Target, a bacterial CobW/HypB/UreG nucleotide-binding domain-containing protein: MDVQIFVVDVAGGDKVPRKGGPGVTYSDLLVVNKTDLAPLVGADLQVMSRDADAVRAGRPTVLQSLTEDPAATAVLAWVRAQLAAADAL

Starting design, an 88-residue minibinder: HLSPEERRRLEERMDRAVLRMLRAASEPLGVPVSPEQRARGRAAYREASAEFDRLVAIAVGVPPAAPPPPLERFDENGGGLIRLNPNQ

Co-folded model of the target and the binder:
Amino acid sequence: MDVQIFVVDVAGGDKVPRKGGPGVTYSDLLVVNKTDLAPLVGADLQVMSRDADAVRAGRPTVLQSLTEDPAATAVLAWVRAQLAAADAL
Amino acid sequence: HLSPEERRRLEERMDRAVLRMLRAASEPLGVPVSPEQRARGRAAYREASAEFDRLVAIAVGVPPAAPPPPLERFDENGGGLIRLNPNQ
């Protein structure tokens, strides 16, 4: 059984999660990347998080920047949890 | 039958493979993506996804499965879909 991670970035604007779509709505993890650029593009991260939560039925959303966290700590922790649940680790 | 040390090294390699998939799924902001850059990104994703699958196969003790699917883009937002198969 596979798990799906959908990756968008903040440059698409803070209305991307509100518009939905299969990746935003049904992925097991939504990753909004490049959050360090939000002021430059005028995106409101609280709006993005709230709108994502509204359509994801409790599935998690991670807002991150690979510039600020090059190790993608939250995403990797989530992936390890999936591996443990599948008894792969 | 992995030792704890072997398992830790395997997990570190899995982390790096996932990180490479994340970077490949993210396109540069403010830079036009040429066909050559797009091809390099798809190749980088394919290599990292195949490495992840090999590492999972080692962890569960089975032969590697079929080649992984390519990176999929679903909408005009540039979103990329990463698929992981944690139990082959």

The site comprised an edge strand of the target (V3 to V7), a neighboring helix (including L76, V79, R80 and L83) and a patch around N33, K34 and L37. The binder's first helix lay against the target helix, while its second strand paired with the target strand through the backbones of G80, I82 and L84. All structures and effects on binding were computed from predicted interfaces, not measured. Each variant was compared with the template, the best design up to that point, and all mutations refer to the binder.

L29S/G80I/I82F was a poorer predicted binder than the starting design. Both strand positions kept their backbone hydrogen bonds, and F82 added contact with target I5 and V7. In the loop after the first helix, however, the small polar serine gave up the hydrophobic contact of L29 with target A11 and only grazed L37. That loss, or the added bulk in the strand, may have been responsible.

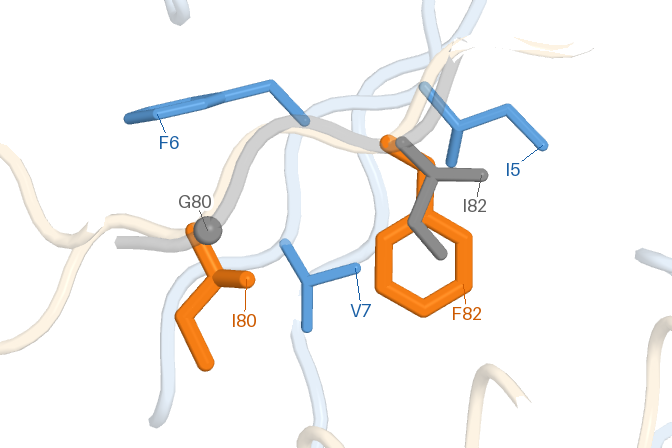
I82F and G80I beside target I5, F6 and V7, with old side chains in gray, new ones in orange and target residues in blue. Here and below, any dashes link polar atoms that lie close in one sampled model; the description keeps to bonds found in a majority of the models.

D15Q/P86E ranked far lower, and the complex could not be modelled reliably. In the template, helix residue D15 had formed a salt bridge with target R80, which neutral glutamine cannot do. Tail residue P86 had rested on target L83 and A86, a nonpolar surface probably ill suited to glutamate.

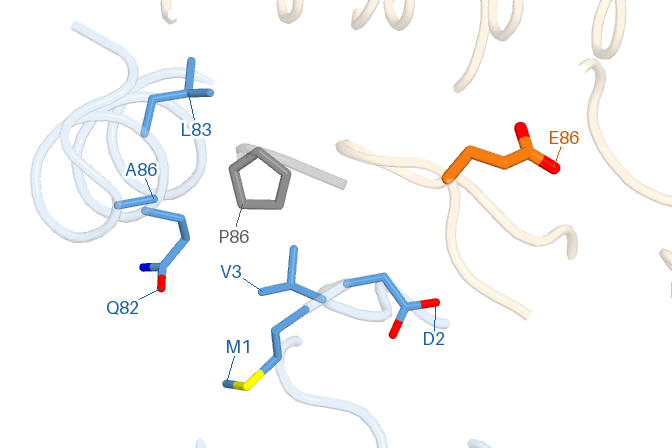
P86E laid onto the earlier design's pose, near target V3, L83 and A86.

S26A/G80S left the ranking essentially unchanged. Alanine removed the hydrogen bond from binder loop position 26 to target N33, while S80 preserved the backbone pairing with target V7. The hydrogen bond thus seemed dispensable in this combination.

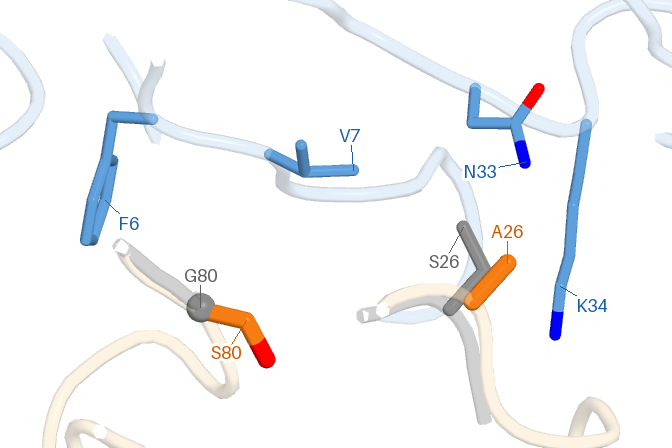
G80S and S26A with target F6, V7, N33 and K34.

E11L/D15E/G80A was expected neither to help nor to hurt. In the first helix, L11 exchanged a salt bridge with target R80 for hydrophobic contact with target L83. The longer E15 still paired with that arginine, and A80 maintained the strand pairing. The template remained the starting design.

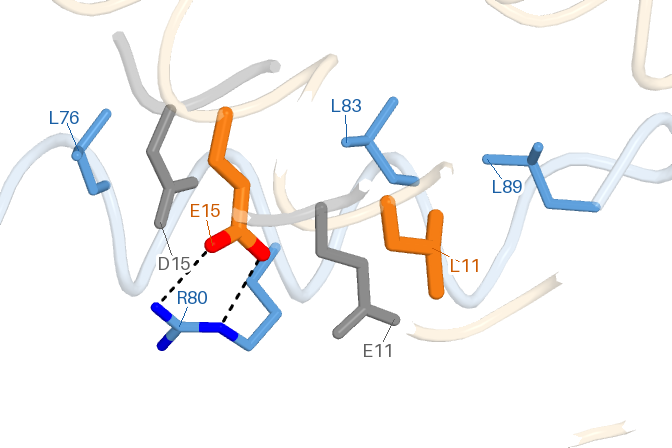
D15E and E11L facing target L76, R80, L83 and L89.

V18S/A25F was expected to reduce affinity sharply and gave no dependable binding mode. Both sites were in the first helix, where V18 had nestled against target L76 and V79, and A25 against target V7. Serine would put a hydroxyl in a hydrophobic spot, and phenylalanine might not fit where alanine had.

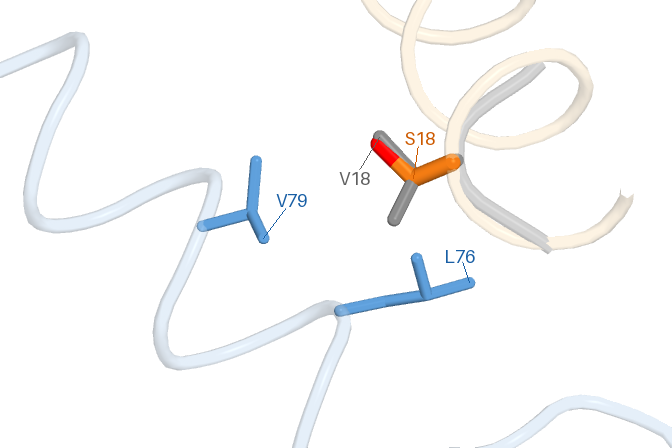
V18S beside target L76 and V79.

V18Y/I82V also ranked far lower, with the binder's placement uncertain. Tyrosine may have been too large for the space at target L76 and V79, whereas valine merely shortened a strand residue whose backbone had bonded to target I5. Together with the serine variant, this suggested a need for a compact hydrophobic residue at position 18, although neither mutation was tested alone.

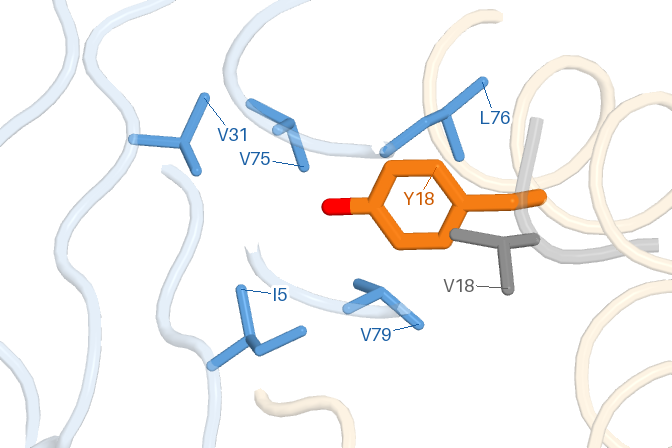
V18Y among target I5, V31, V75, L76 and V79.

G80A/L81R/Q88N was a better predicted binder and became the template. On the binder strand, R81 retained the contacts of leucine with target Q4 and F6 and added a hydrogen bond to Q4. Arginine can do both because its long aliphatic stem ends in a polar group. A80 kept the backbone bond to target V7, and the terminal residue made no lasting contact before or after. The new hydrogen bond was a plausible, though not isolated, source of the gain.

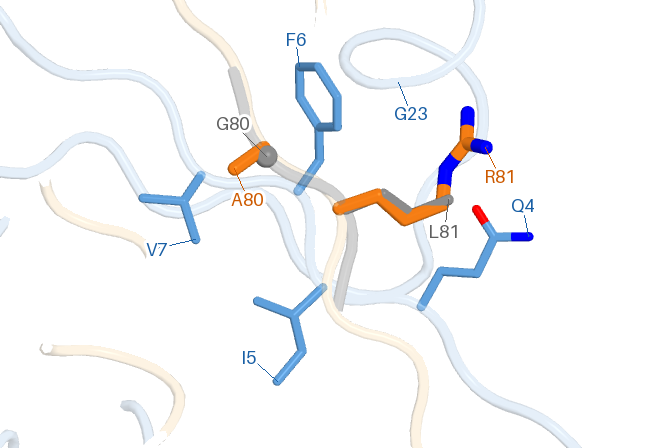
L81R and G80A alongside target Q4, I5, F6 and V7.

L19V/L84F ranked level with the new template. Helix residue V19 still touched target A71 and also reached L76. Strand residue F84 kept the backbone bond to target V3 and the contacts with V3 and V79, although the binder's N87 lost its hold on target M1 and A86. Both positions appeared to tolerate another hydrophobic residue.

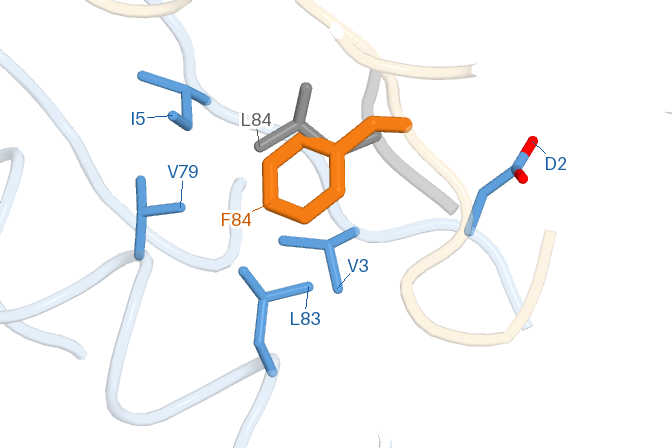
L84F near target V3, I5, V79 and L83.

For E12R/L29E, predicted affinity was about the same. Helix position 12 only brushed target R80 with either charge. E29 lost target A11 but stayed against L37 and formed a salt bridge with K34, a gain perhaps offset by its closeness to the negative target D9.

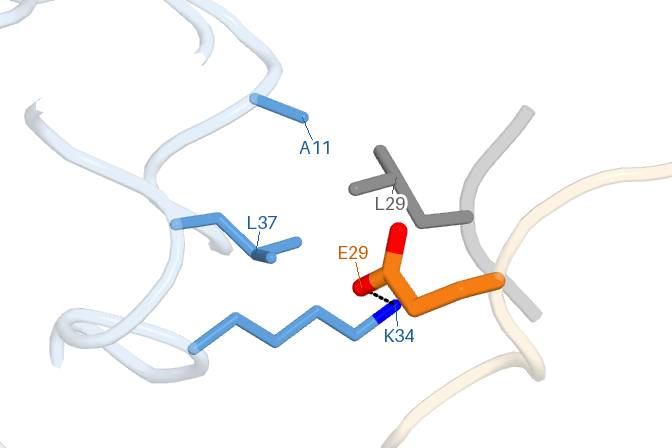
L29E with target A11, K34 and L37.

E11F/L29K/A59F was expected to hurt binding. F11 still leaned on target R80 but could not form the salt bridge. K29 kept target L37, lost A11 and, unlike glutamate, offered no complementary charge to target K34. New contacts from F59, in the second helix, to target L83 and D87 evidently did not compensate.

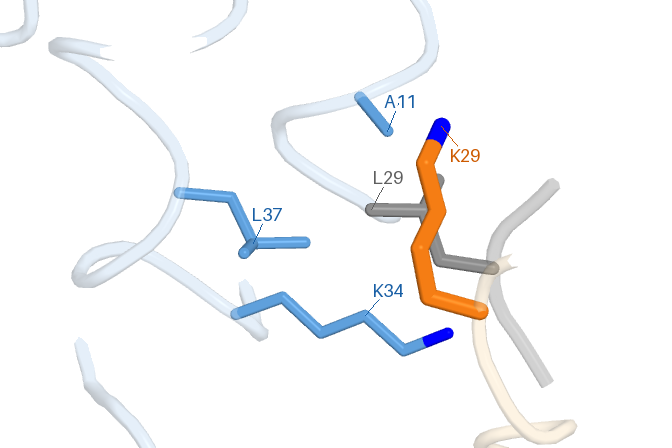
L29K next to target A11, K34 and L37.

D15E/N87Q was expected to enhance affinity and was carried forward as the template. E15 lay against target R80, though without the salt bridge or the L76 contact of aspartate. In the tail, Q87 lost a hydrogen bond to the backbone of target M1 but reached L89 as well as A86. Binder E11 shifted from its salt bridge with target R80 to contact with L83, and binder R8 settled against R80 despite their like charges. These contacts did not clearly explain the gain, and D15E had earlier been part of a neutral variant.

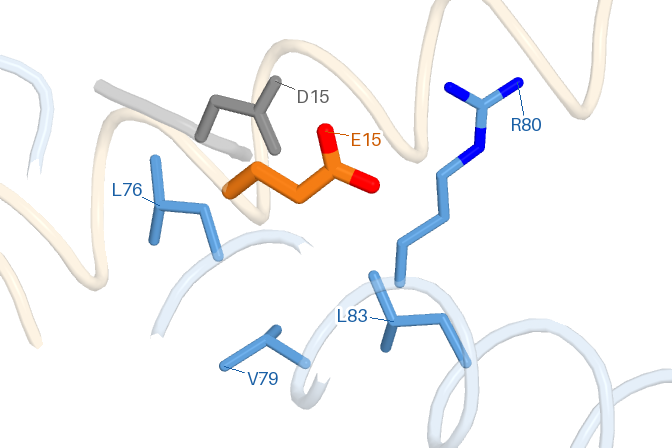
D15E facing target L76, V79, R80 and L83.

R8E/V60Q/G78N ranked far below this template. In the first helix, E8 lost the contact that arginine had made with target R80, although binder E15 now formed a salt bridge there. Q60, in the second helix, scarcely reached target A88, and strand residue N78 lost the faint contact of glycine with target V7. These modest changes did not account for the size of the drop.

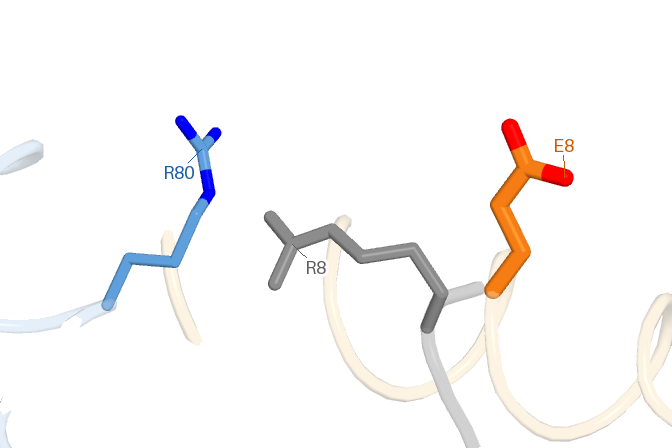
R8E and target R80.

R8E/S26A was a poorer predicted binder, even though binder E8 and E15 both formed salt bridges with target R80. Position 26 remained in light contact with target N33, K34 and L66. The contacts offered no clear cause, but better charge pairing on paper had not improved the prediction.

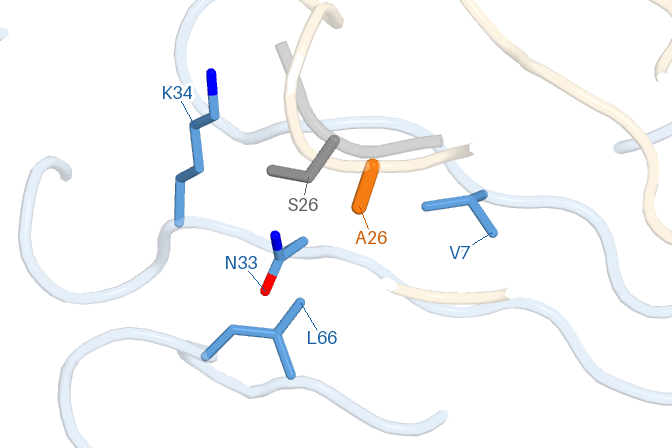
S26A near target V7, N33, K34 and L66.

L10V/E11L/S26A was expected to reduce affinity. Helix position 10 stayed off the interface, and A26 remained peripheral. L11 removed a negative charge near target D87 and touched target R80 and L89 instead of L83. Meanwhile, binder R8 left target R80, and binder E27 lost its backbone hydrogen bond to target K34. The cost may have come from these wider shifts.

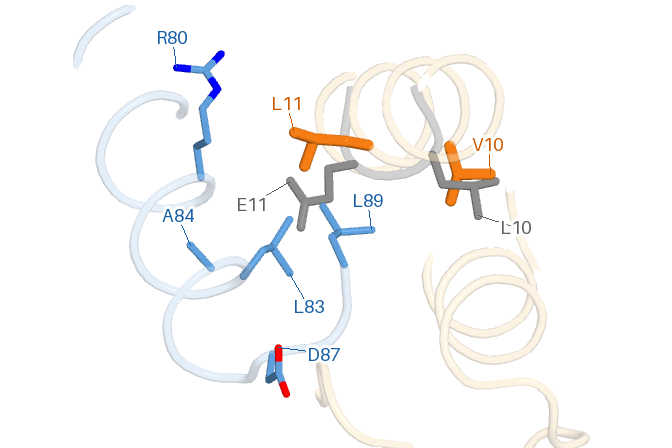
E11L and L10V with target R80, L83, A84, D87 and L89.

R7Y/S26A/L29F ranked lower. F29 spread across target A11, L37, L40 and V41, and A26 again made only glancing contacts. Near the start of the first helix, Y7 replaced a salt bridge to target D87 with a hydrogen bond. Losing that charge pair may have outweighed the larger hydrophobic contact.

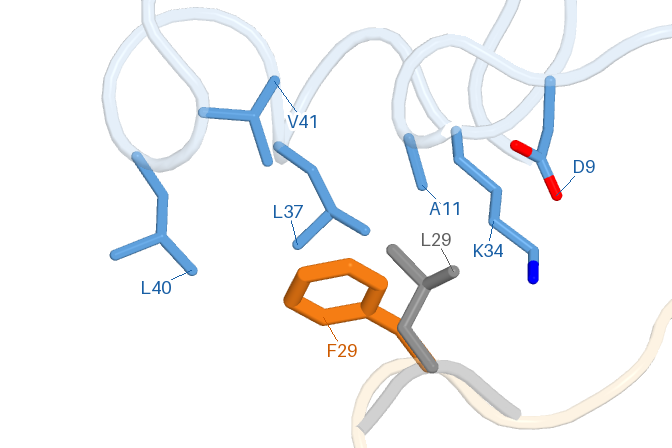
L29F among target A11, K34, L37, L40 and V41.

E11L/G78N was expected to hurt as well. L11 again contacted target R80 and L89 in place of L83, and binder R8 again came away from R80. N78 only skimmed target V7, V8 and D9. Since E11L had been tolerated in a variant of the starting design, any penalty from it probably depended on the surrounding residues.

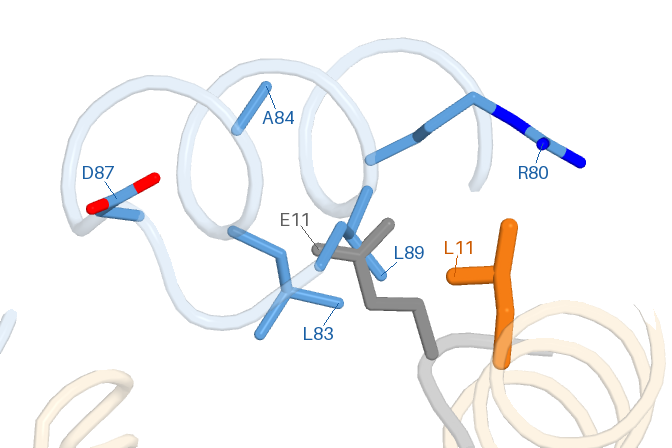
E11L beside target R80, L83, D87 and L89.

With V60Q/P86L, predicted affinity fell. Q60 made no persistent contact, while L86 gained a backbone hydrogen bond to target M1 and contacts with target V3 and Q82. However, binder F52 lost target L83, and binder R8 lost target R80. Replacing the rigid proline may have favored the tail at the expense of the helices.

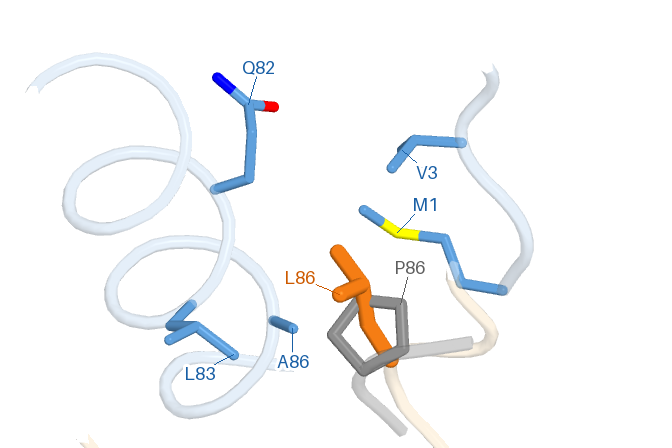
L86, from P86L, near target M1, V3, Q82, L83 and A86.

The best design overall carried D15E/G80A/L81R/N87Q/Q88N. It ranked higher than the starting design and had a confidently predicted interface.

Final design: HLSPEERRRLEERMERAVLRMLRAASEPLGVPVSPEQRARGRAAYREASAEFDRLVAIAVGVPPAAPPPPLERFDENGGARIRLNPQN

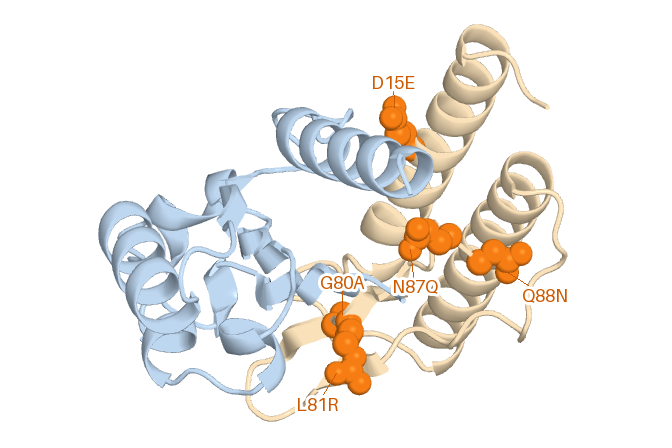
The final complex, with the target in pale blue, the binder in pale orange and side chains that differ from the start as orange spheres.

For this target, the predictions favored a binder that paired a strand with target V3, I5 and V7, through binder positions 84, 82 and 80, and covered the adjacent helix with hydrophobic side chains. A small residue suited position 80, and arginine at 81 could lie on target F6 while reaching Q4. In the binder's first helix, compact V18 against target L76 and V79 appeared central, flanked by L19 on target A71 and L22 on V75. Binder M14 and F52 covered target L83. Around this core, the favored arrangement had binder R7 paired with target D87, R8 and an acidic residue at 15 beside target R80, glutamate at 11, and P86 and Q87 against the end of the target helix. Position 29 accepted leucine or glutamate next to target L37.

The predictions disfavored variants with serine or tyrosine at binder position 18, a neutral residue at 15, glutamate at 8, asparagine at 78, glutamine at 60 or a replacement for P86. All of these came with other mutations, so their individual costs remained uncertain. Extra salt bridges to target R80 or broader hydrophobic contacts at the rim were not enough to make a better predicted binder.